# Antibody substitutions against a Pseudomonas DUF6124 family protein

Phe50 stands out on this target, a DUF6124 family protein from an unclassified Pseudomonas. Its nonpolar ring sits in a mostly helical site rich in charged side chains, including Lys31, Glu39, Arg46, Asp47 and Glu57. Residues Leu41 to Gly43 form a short loop within the site.

Target sequence: MTKPIPFFIVNESLTKEQSLIHACDLLRYMKAIGNEFGEGLTGEDRDKAFALVHLAESTYSLVERSL

The binder is an antibody Fv made of a heavy variable domain (VH) and a light variable domain (VL).

Starting binder: VH: EVQLVESGGGVVQPGGSLRLSCAVSGFTVGYYPLHWVRQAPGKGLDWVSLIKSDGGNTYYADSVKGRFTISRDSSKNSLYLQMNSLRTEDTALYYCAKLSLYYDGGHTHLSIIWGQGTMVTVSS VL: DIQMTQSPSSLSASVGDRVTITCRASQSISTYLNWYQQKPGKAPKLLIYVADRLASGVPSRFSGSGSGTDFTLTISSLQPEDFATYYCQQDYSDRFTFGPGTKVDIK

Numbering runs sequentially along each chain, without an antibody numbering scheme. Binder residues carry the label VH or VL; all others belong to the target. Every structure and effect here is predicted, and none comes from a binding measurement. Each design is compared with the parent sequence, meaning the best one found up to that point.

## VH p.Tyr103Ser/p.Thr108His

The first design changes two positions in CDR-H3, the third binding loop of VH. The starting binder cannot be placed reliably on the target, so neither VH Tyr103 nor VH Thr108 has assignable contacts. The predicted effect is unfavorable for binding.

The variant also lacks a reliable placement. One substitution removes an aromatic ring and the other adds one, but their effects cannot be separated. The parent sequence stays.

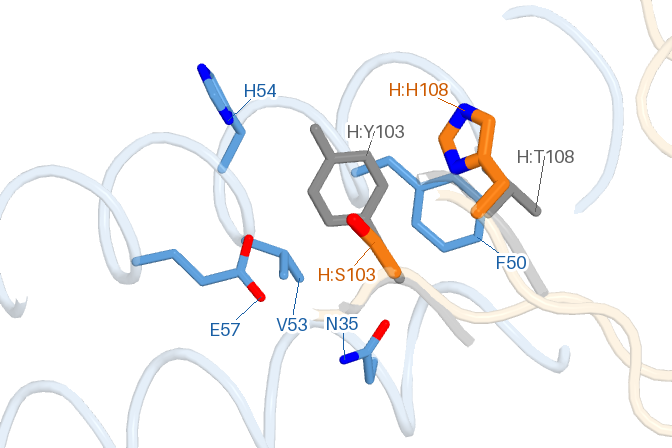
VH p.Tyr103Ser/p.Thr108His near target Asn35, Phe50, Val53, His54 and Glu57, with old side chains in gray, new ones in orange and target residues in blue. Here and below, any dashes link polar atoms that lie close in one sampled model; a bond that most other predictions lack is treated as absent in the text.

## VH p.Tyr31Asn

VH Tyr31 lies in CDR-H1, and its partners, if any, are likewise unknown. The p.Tyr31Asn variant probably binds about as strongly as the parent sequence.

Exchanging the ring for a small amide leaves the binding mode unresolved, so there are no contacts to interpret. The substitution is not kept.

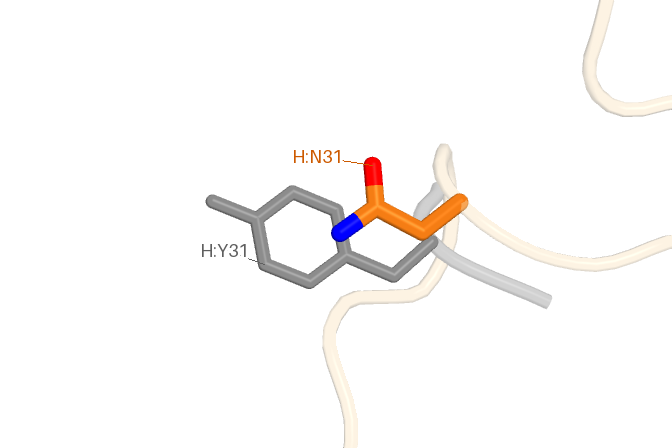
VH p.Tyr31Asn, with no target residue near enough to be drawn.

## VH p.Ser100Asn/p.Tyr103Lys

This design puts an amide and a positive charge into CDR-H3, replacing VH Ser100 and VH Tyr103 while their contacts are still undefined. For this pair, predicted binding worsens.

Again no trustworthy complex emerges. Both paired designs that remove VH Tyr103 fare worse, which hints at a role for the ring without isolating it. The starting binder remains the parent sequence.

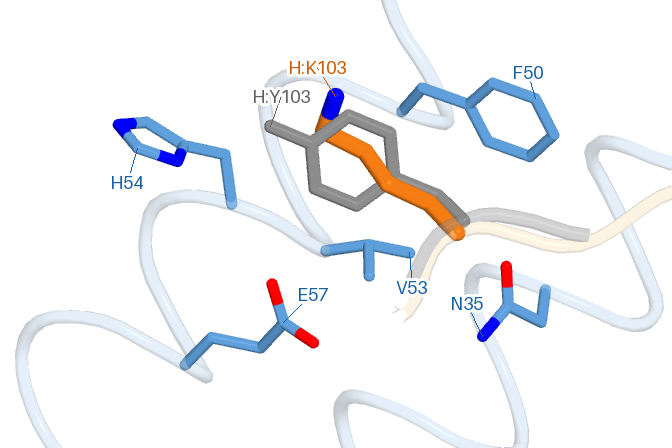
VH p.Tyr103Lys near target Asn35, Phe50, Val53, His54 and Glu57.

## VH p.Thr108Gln

Here VH Thr108, with no established partner in CDR-H3, is replaced on its own. The complex bearing p.Thr108Gln is likely far tighter than that of the parent sequence.

The binder now has a credible position on the target. VH Gln108 hydrogen-bonds to Arg46 and rests against Phe50. Glutamine reaches farther than threonine, and it plausibly suits this spot because it can lie along the ring while its neutral amide accepts a hydrogen bond from arginine. This design becomes the parent sequence.

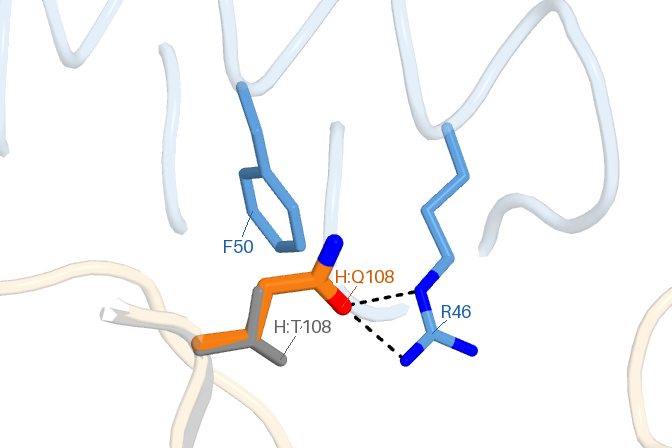
VH p.Thr108Gln with target Arg46 and Phe50.

## VH p.Tyr103Gln

In the new parent sequence, VH Tyr103 lies against Phe50, Val53 and His54. It also hydrogen-bonds to His54 and, through its backbone, to Asn35. After p.Tyr103Gln, predicted binding is greatly reduced.

VH Gln103 keeps the Asn35 bond and the packing with Phe50 and Val53, and adds a hydrogen bond to the Phe50 backbone. However, it loses His54 altogether. A broad ring with a polar tip probably covers this patch better than a slender chain, consistent with the earlier serine and lysine designs. Tyrosine stays.

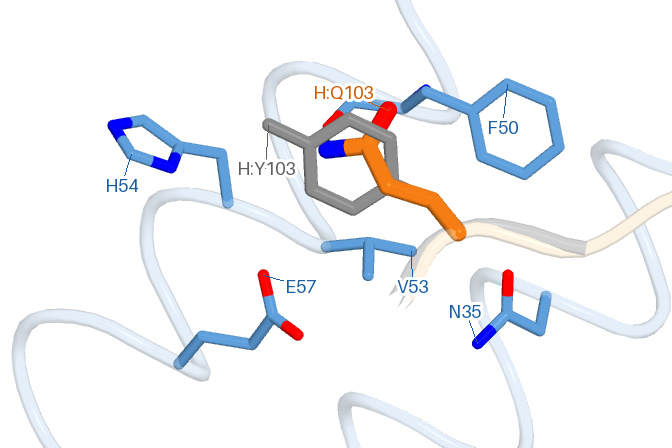
VH p.Tyr103Gln with target Asn35, Phe50, Val53, His54 and Glu57.

## VH p.Lys52Leu / VL p.Ser93Tyr

VH Lys52, in CDR-H2, donates a hydrogen bond to the backbone of Gly40. VL Ser93, in CDR-L3, only grazes Thr42. The predicted effect of replacing both is strongly unfavorable.

VH Leu52 has no side-chain donor and merely brushes Gly40, while VL Tyr93 makes no more of Thr42 than serine does. Elsewhere, the hydrogen bonds from VH Gln108 to Arg46 and from VL Asp94 to Thr42 disappear, as does the packing of VH Leu101 on Glu39. A new backbone hydrogen bond joins VL Asp91 to Arg46. Losing the lysine may unsettle the interface, but the added tyrosine could also be responsible. Neither is kept.

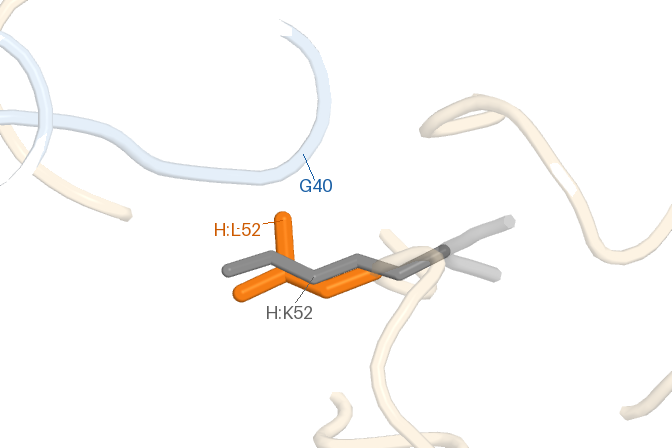
VH p.Lys52Leu with target Gly40.

## VH p.Gln108Lys

This design returns to VH Gln108, the CDR-H3 partner of Arg46 and Phe50. The p.Gln108Lys variant probably binds much less strongly.

VH Lys108 still lies against Phe50 and forms a salt bridge with Asp47, but the hydrogen bond to Arg46 is gone. VL Asp91 gives up its salt bridge to Arg46 while gaining a backbone hydrogen bond to it, and VH Leu101 no longer packs against Glu39. Lysine cannot accept a hydrogen bond and brings positive charge near the arginine, which may disturb the surrounding network. A new salt bridge has to be weighed against what it displaces. Glutamine is retained.

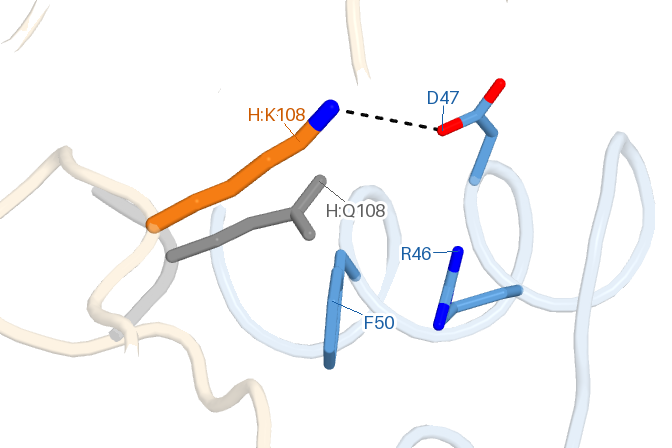
VH p.Gln108Lys with target Arg46, Asp47 and Phe50.

## VH p.Gly105Val

VH Gly105 hydrogen-bonds to Glu57 through the CDR-H3 backbone. When it becomes valine, predicted binding worsens sharply.

VH Val105 keeps that bond, so the contacts do not explain the decline. Glycine permits backbone angles that branched residues resist, and the loop may need this freedom. The parent sequence is unchanged.

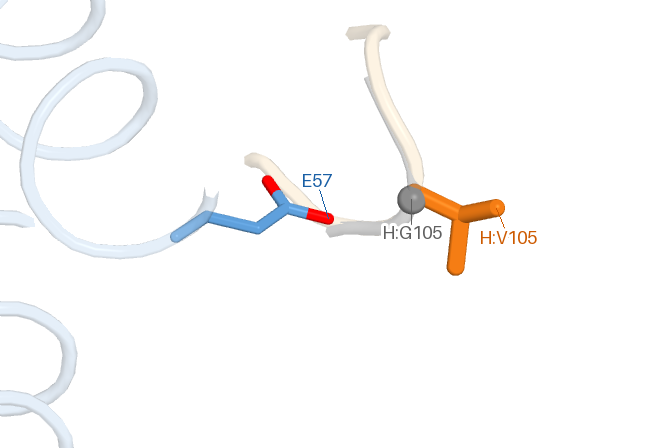
VH p.Gly105Val with target Glu57.

## VH p.Tyr102Trp

VH Tyr102, also in CDR-H3, makes only glancing contact with Asn35 and Phe50. The complex bearing p.Tyr102Trp is likely little different from that of the parent sequence.

VH Trp102 touches the same residues just as lightly. The position seems to accommodate a larger ring without profiting from it, and tyrosine stays.

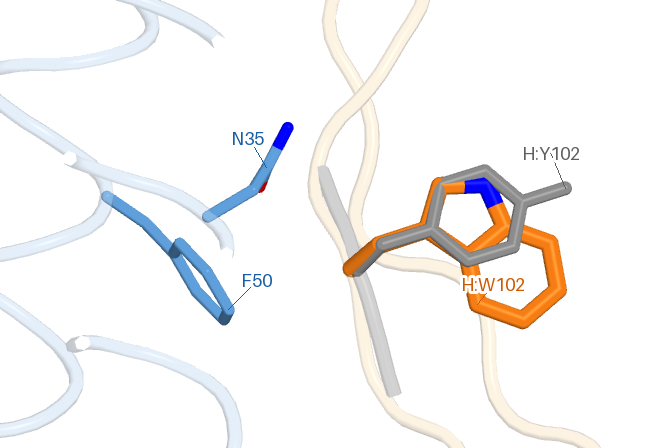
VH p.Tyr102Trp with target Asn35 and Phe50.

## VH p.Tyr102Ile

The same VH Tyr102, at the edge of Asn35 and Phe50, now gives way to a branched aliphatic residue. Predicted binding after p.Tyr102Ile is reduced.

VH Ile102 still brushes Asn35 but no longer reaches Phe50. Since tryptophan is tolerated, an aromatic ring may matter here, perhaps by supporting the loop as much as by touching the target. Isoleucine is not carried forward.

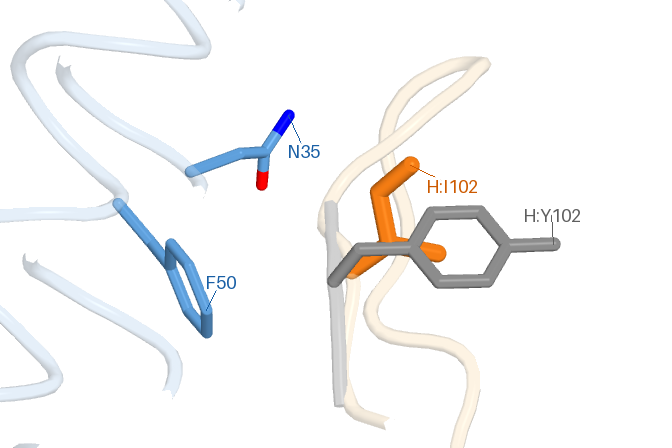
VH p.Tyr102Ile with target Asn35 and Phe50.

## VH p.Tyr102Ala/p.Gly106Pro

This design replaces both VH Tyr102, with its light contacts to Asn35 and Phe50, and VH Gly106, whose backbone hydrogen-bonds to Glu57. The computed effect is highly unfavorable for binding.

The binder can no longer be placed with confidence. Alanine removes the ring, while proline restricts the backbone and lacks the amide hydrogen needed to donate to a glutamate. Either could disrupt CDR-H3, and the pair is set aside.

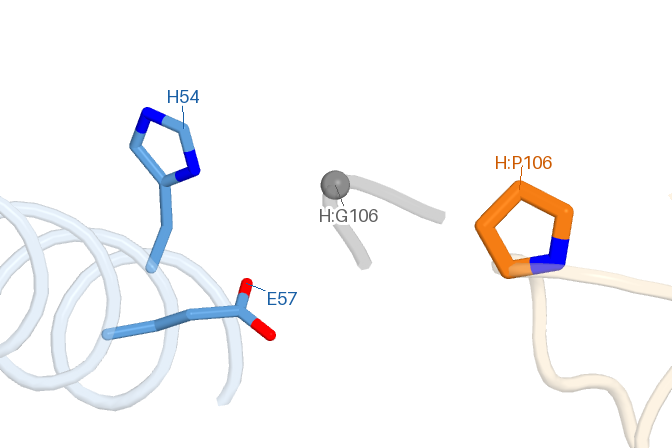
VH p.Gly106Pro, laid onto the pose of the parent sequence, with target His54 and Glu57.

## VH p.Tyr32Gln/p.Gly105Tyr

VH Tyr32, in CDR-H1, rests against Glu39, and VH Gly105 makes its backbone bond to Glu57. The p.Tyr32Gln/p.Gly105Tyr variant probably binds far less strongly.

VH Gln32 hardly reaches Glu39, while VH Tyr105 preserves the Glu57 bond. As with valine, a side chain at VH position 105 accompanies a large decline, although the weaker Glu39 contact may contribute. The parent sequence stands.

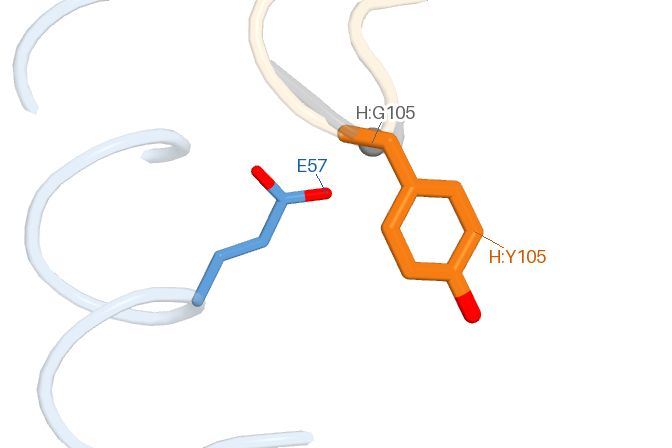
VH p.Gly105Tyr with target Glu57.

## VH p.Tyr32Arg/p.Leu99Thr

Both replaced residues meet Glu39: VH Tyr32 packs against it, and VH Leu99 skims it from CDR-H3. With these two substitutions, predicted binding improves.

VH Arg32 forms a salt bridge with Glu39, whereas VH Thr99 remains a marginal contact. A long, positive side chain complements the carboxylate in a way that neither tyrosine nor glutamine can. This is the likelier source of the gain, though neither substitution is tested alone. Both enter the new parent sequence.

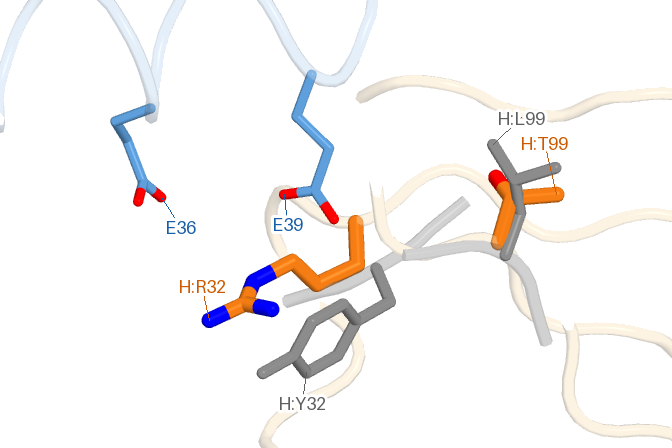
VH p.Tyr32Arg/p.Leu99Thr with target Glu36 and Glu39.

## VH p.Asp104Asn/p.His107Ser

In CDR-H3, VH Asp104 packs against Lys31 and forms a salt bridge with it, but also sits near the like-charged Glu57. VH His107 has no persistent target contact. The complex bearing both substitutions is likely looser than that of the parent sequence.

VH Asn104 removes the charge conflict but keeps only a hydrogen bond to Lys31, and VH Ser107 makes no lasting contact. Packing against Thr42 passes from VL Asp94 to VL Phe96. The salt bridge may be worth more than the repulsion costs, though the histidine could also matter to the loop. The pair is not kept.

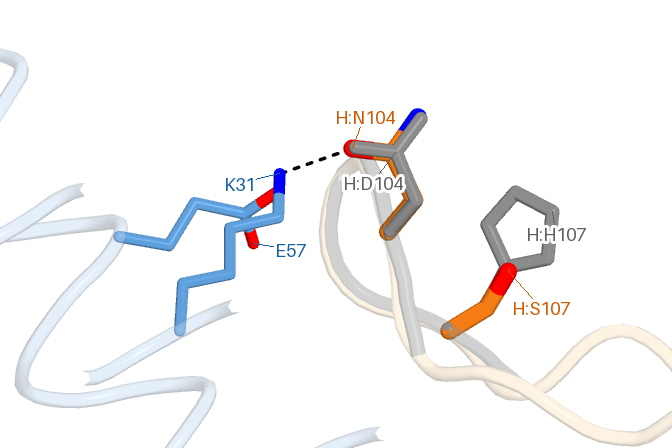
VH p.Asp104Asn/p.His107Ser with target Lys31 and Glu57.

## VH p.Asp104Asn / VL p.Tyr32Trp

VH Asp104, the salt-bridge partner of Lys31, is now replaced together with VL Tyr32. This CDR-L1 residue lies against Gly43, Arg46 and Asp47 and hydrogen-bonds to Asp47. After both substitutions, expected binding is reduced.

VH Asn104 packs against Lys31 and hydrogen-bonds to it, without the charge pairing. VL Trp32 keeps the Asp47 bond and the Arg46 packing, and reaches Phe50, but no longer packs on Gly43 or Asp47. VL Asp91 gains a backbone bond to Arg46, and VH Leu101 loses its packing on Glu39. The missing salt bridge is common to both asparagine designs, making it a reasonable but unproven cause. The parent sequence stays.

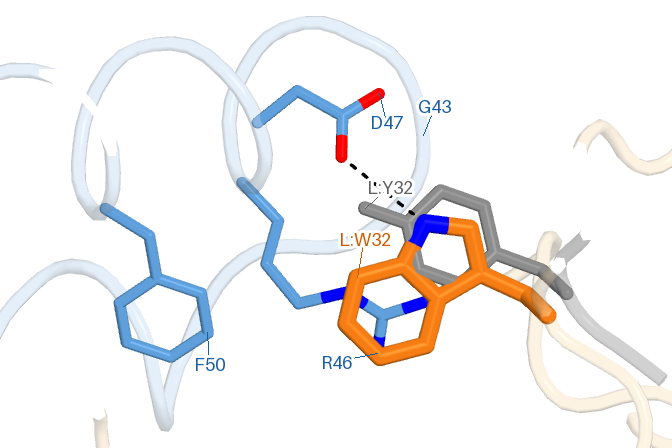
VL p.Tyr32Trp with target Gly43, Arg46, Asp47 and Phe50.

## The resulting binder

The best design carries VH p.Tyr32Arg/p.Leu99Thr/p.Thr108Gln with an unchanged VL. It is predicted to bind far better than the starting binder, and its modelled interface is moderately confident.

Final binder: VH: EVQLVESGGGVVQPGGSLRLSCAVSGFTVGYRPLHWVRQAPGKGLDWVSLIKSDGGNTYYADSVKGRFTISRDSSKNSLYLQMNSLRTEDTALYYCAKTSLYYDGGHQHLSIIWGQGTMVTVSS VL: DIQMTQSPSSLSASVGDRVTITCRASQSISTYLNWYQQKPGKAPKLLIYVADRLASGVPSRFSGSGSGTDFTLTISSLQPEDFATYYCQQDYSDRFTFGPGTKVDIK

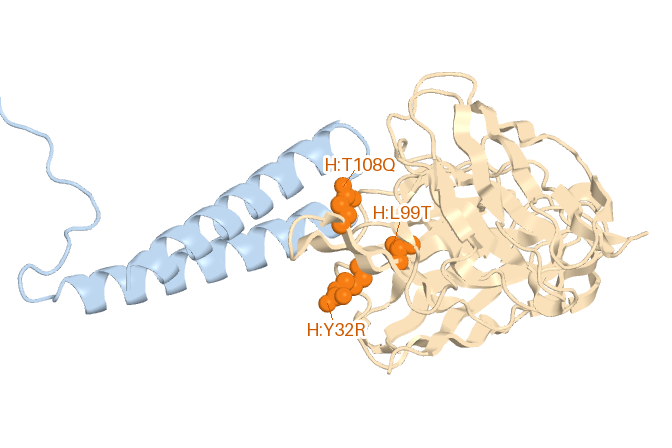
The whole final complex, with the target in pale blue, the binder in pale orange and the side chains that differ from the start as orange spheres.

## What this target wants from a binder

The predictions favor a CDR-H3 built around target Phe50. They call for a neutral amide at VH Gln108, beside Arg46, and an aromatic ring with a polar tip at VH Tyr103, across Phe50, Val53 and His54. VH Leu101 adds nonpolar packing, and VH position 102, beside Asn35, does best with an aromatic residue.

Around this center, the predictions favor complementary charges: VH Arg32 for Glu39 and VH Asp104 for Lys31, though both are judged only from paired substitutions. VH Gly105 and VH Gly106 offer their backbone to Glu57, and VH Lys52 donates a hydrogen bond to Gly40. The light domain completes the modelled interface, with VL Tyr32 at Asp47, VL Asp91 at Arg46, VL Tyr92 at Gly43 and VL Asp94 at Thr42.

The predictions argue against lysine at VH position 108, loss of the rings at VH positions 102 and 103, and bulk at VH position 105. Less certainly, they also disfavor proline at VH position 106 and removal of the charges on VH Lys52 or VH Asp104.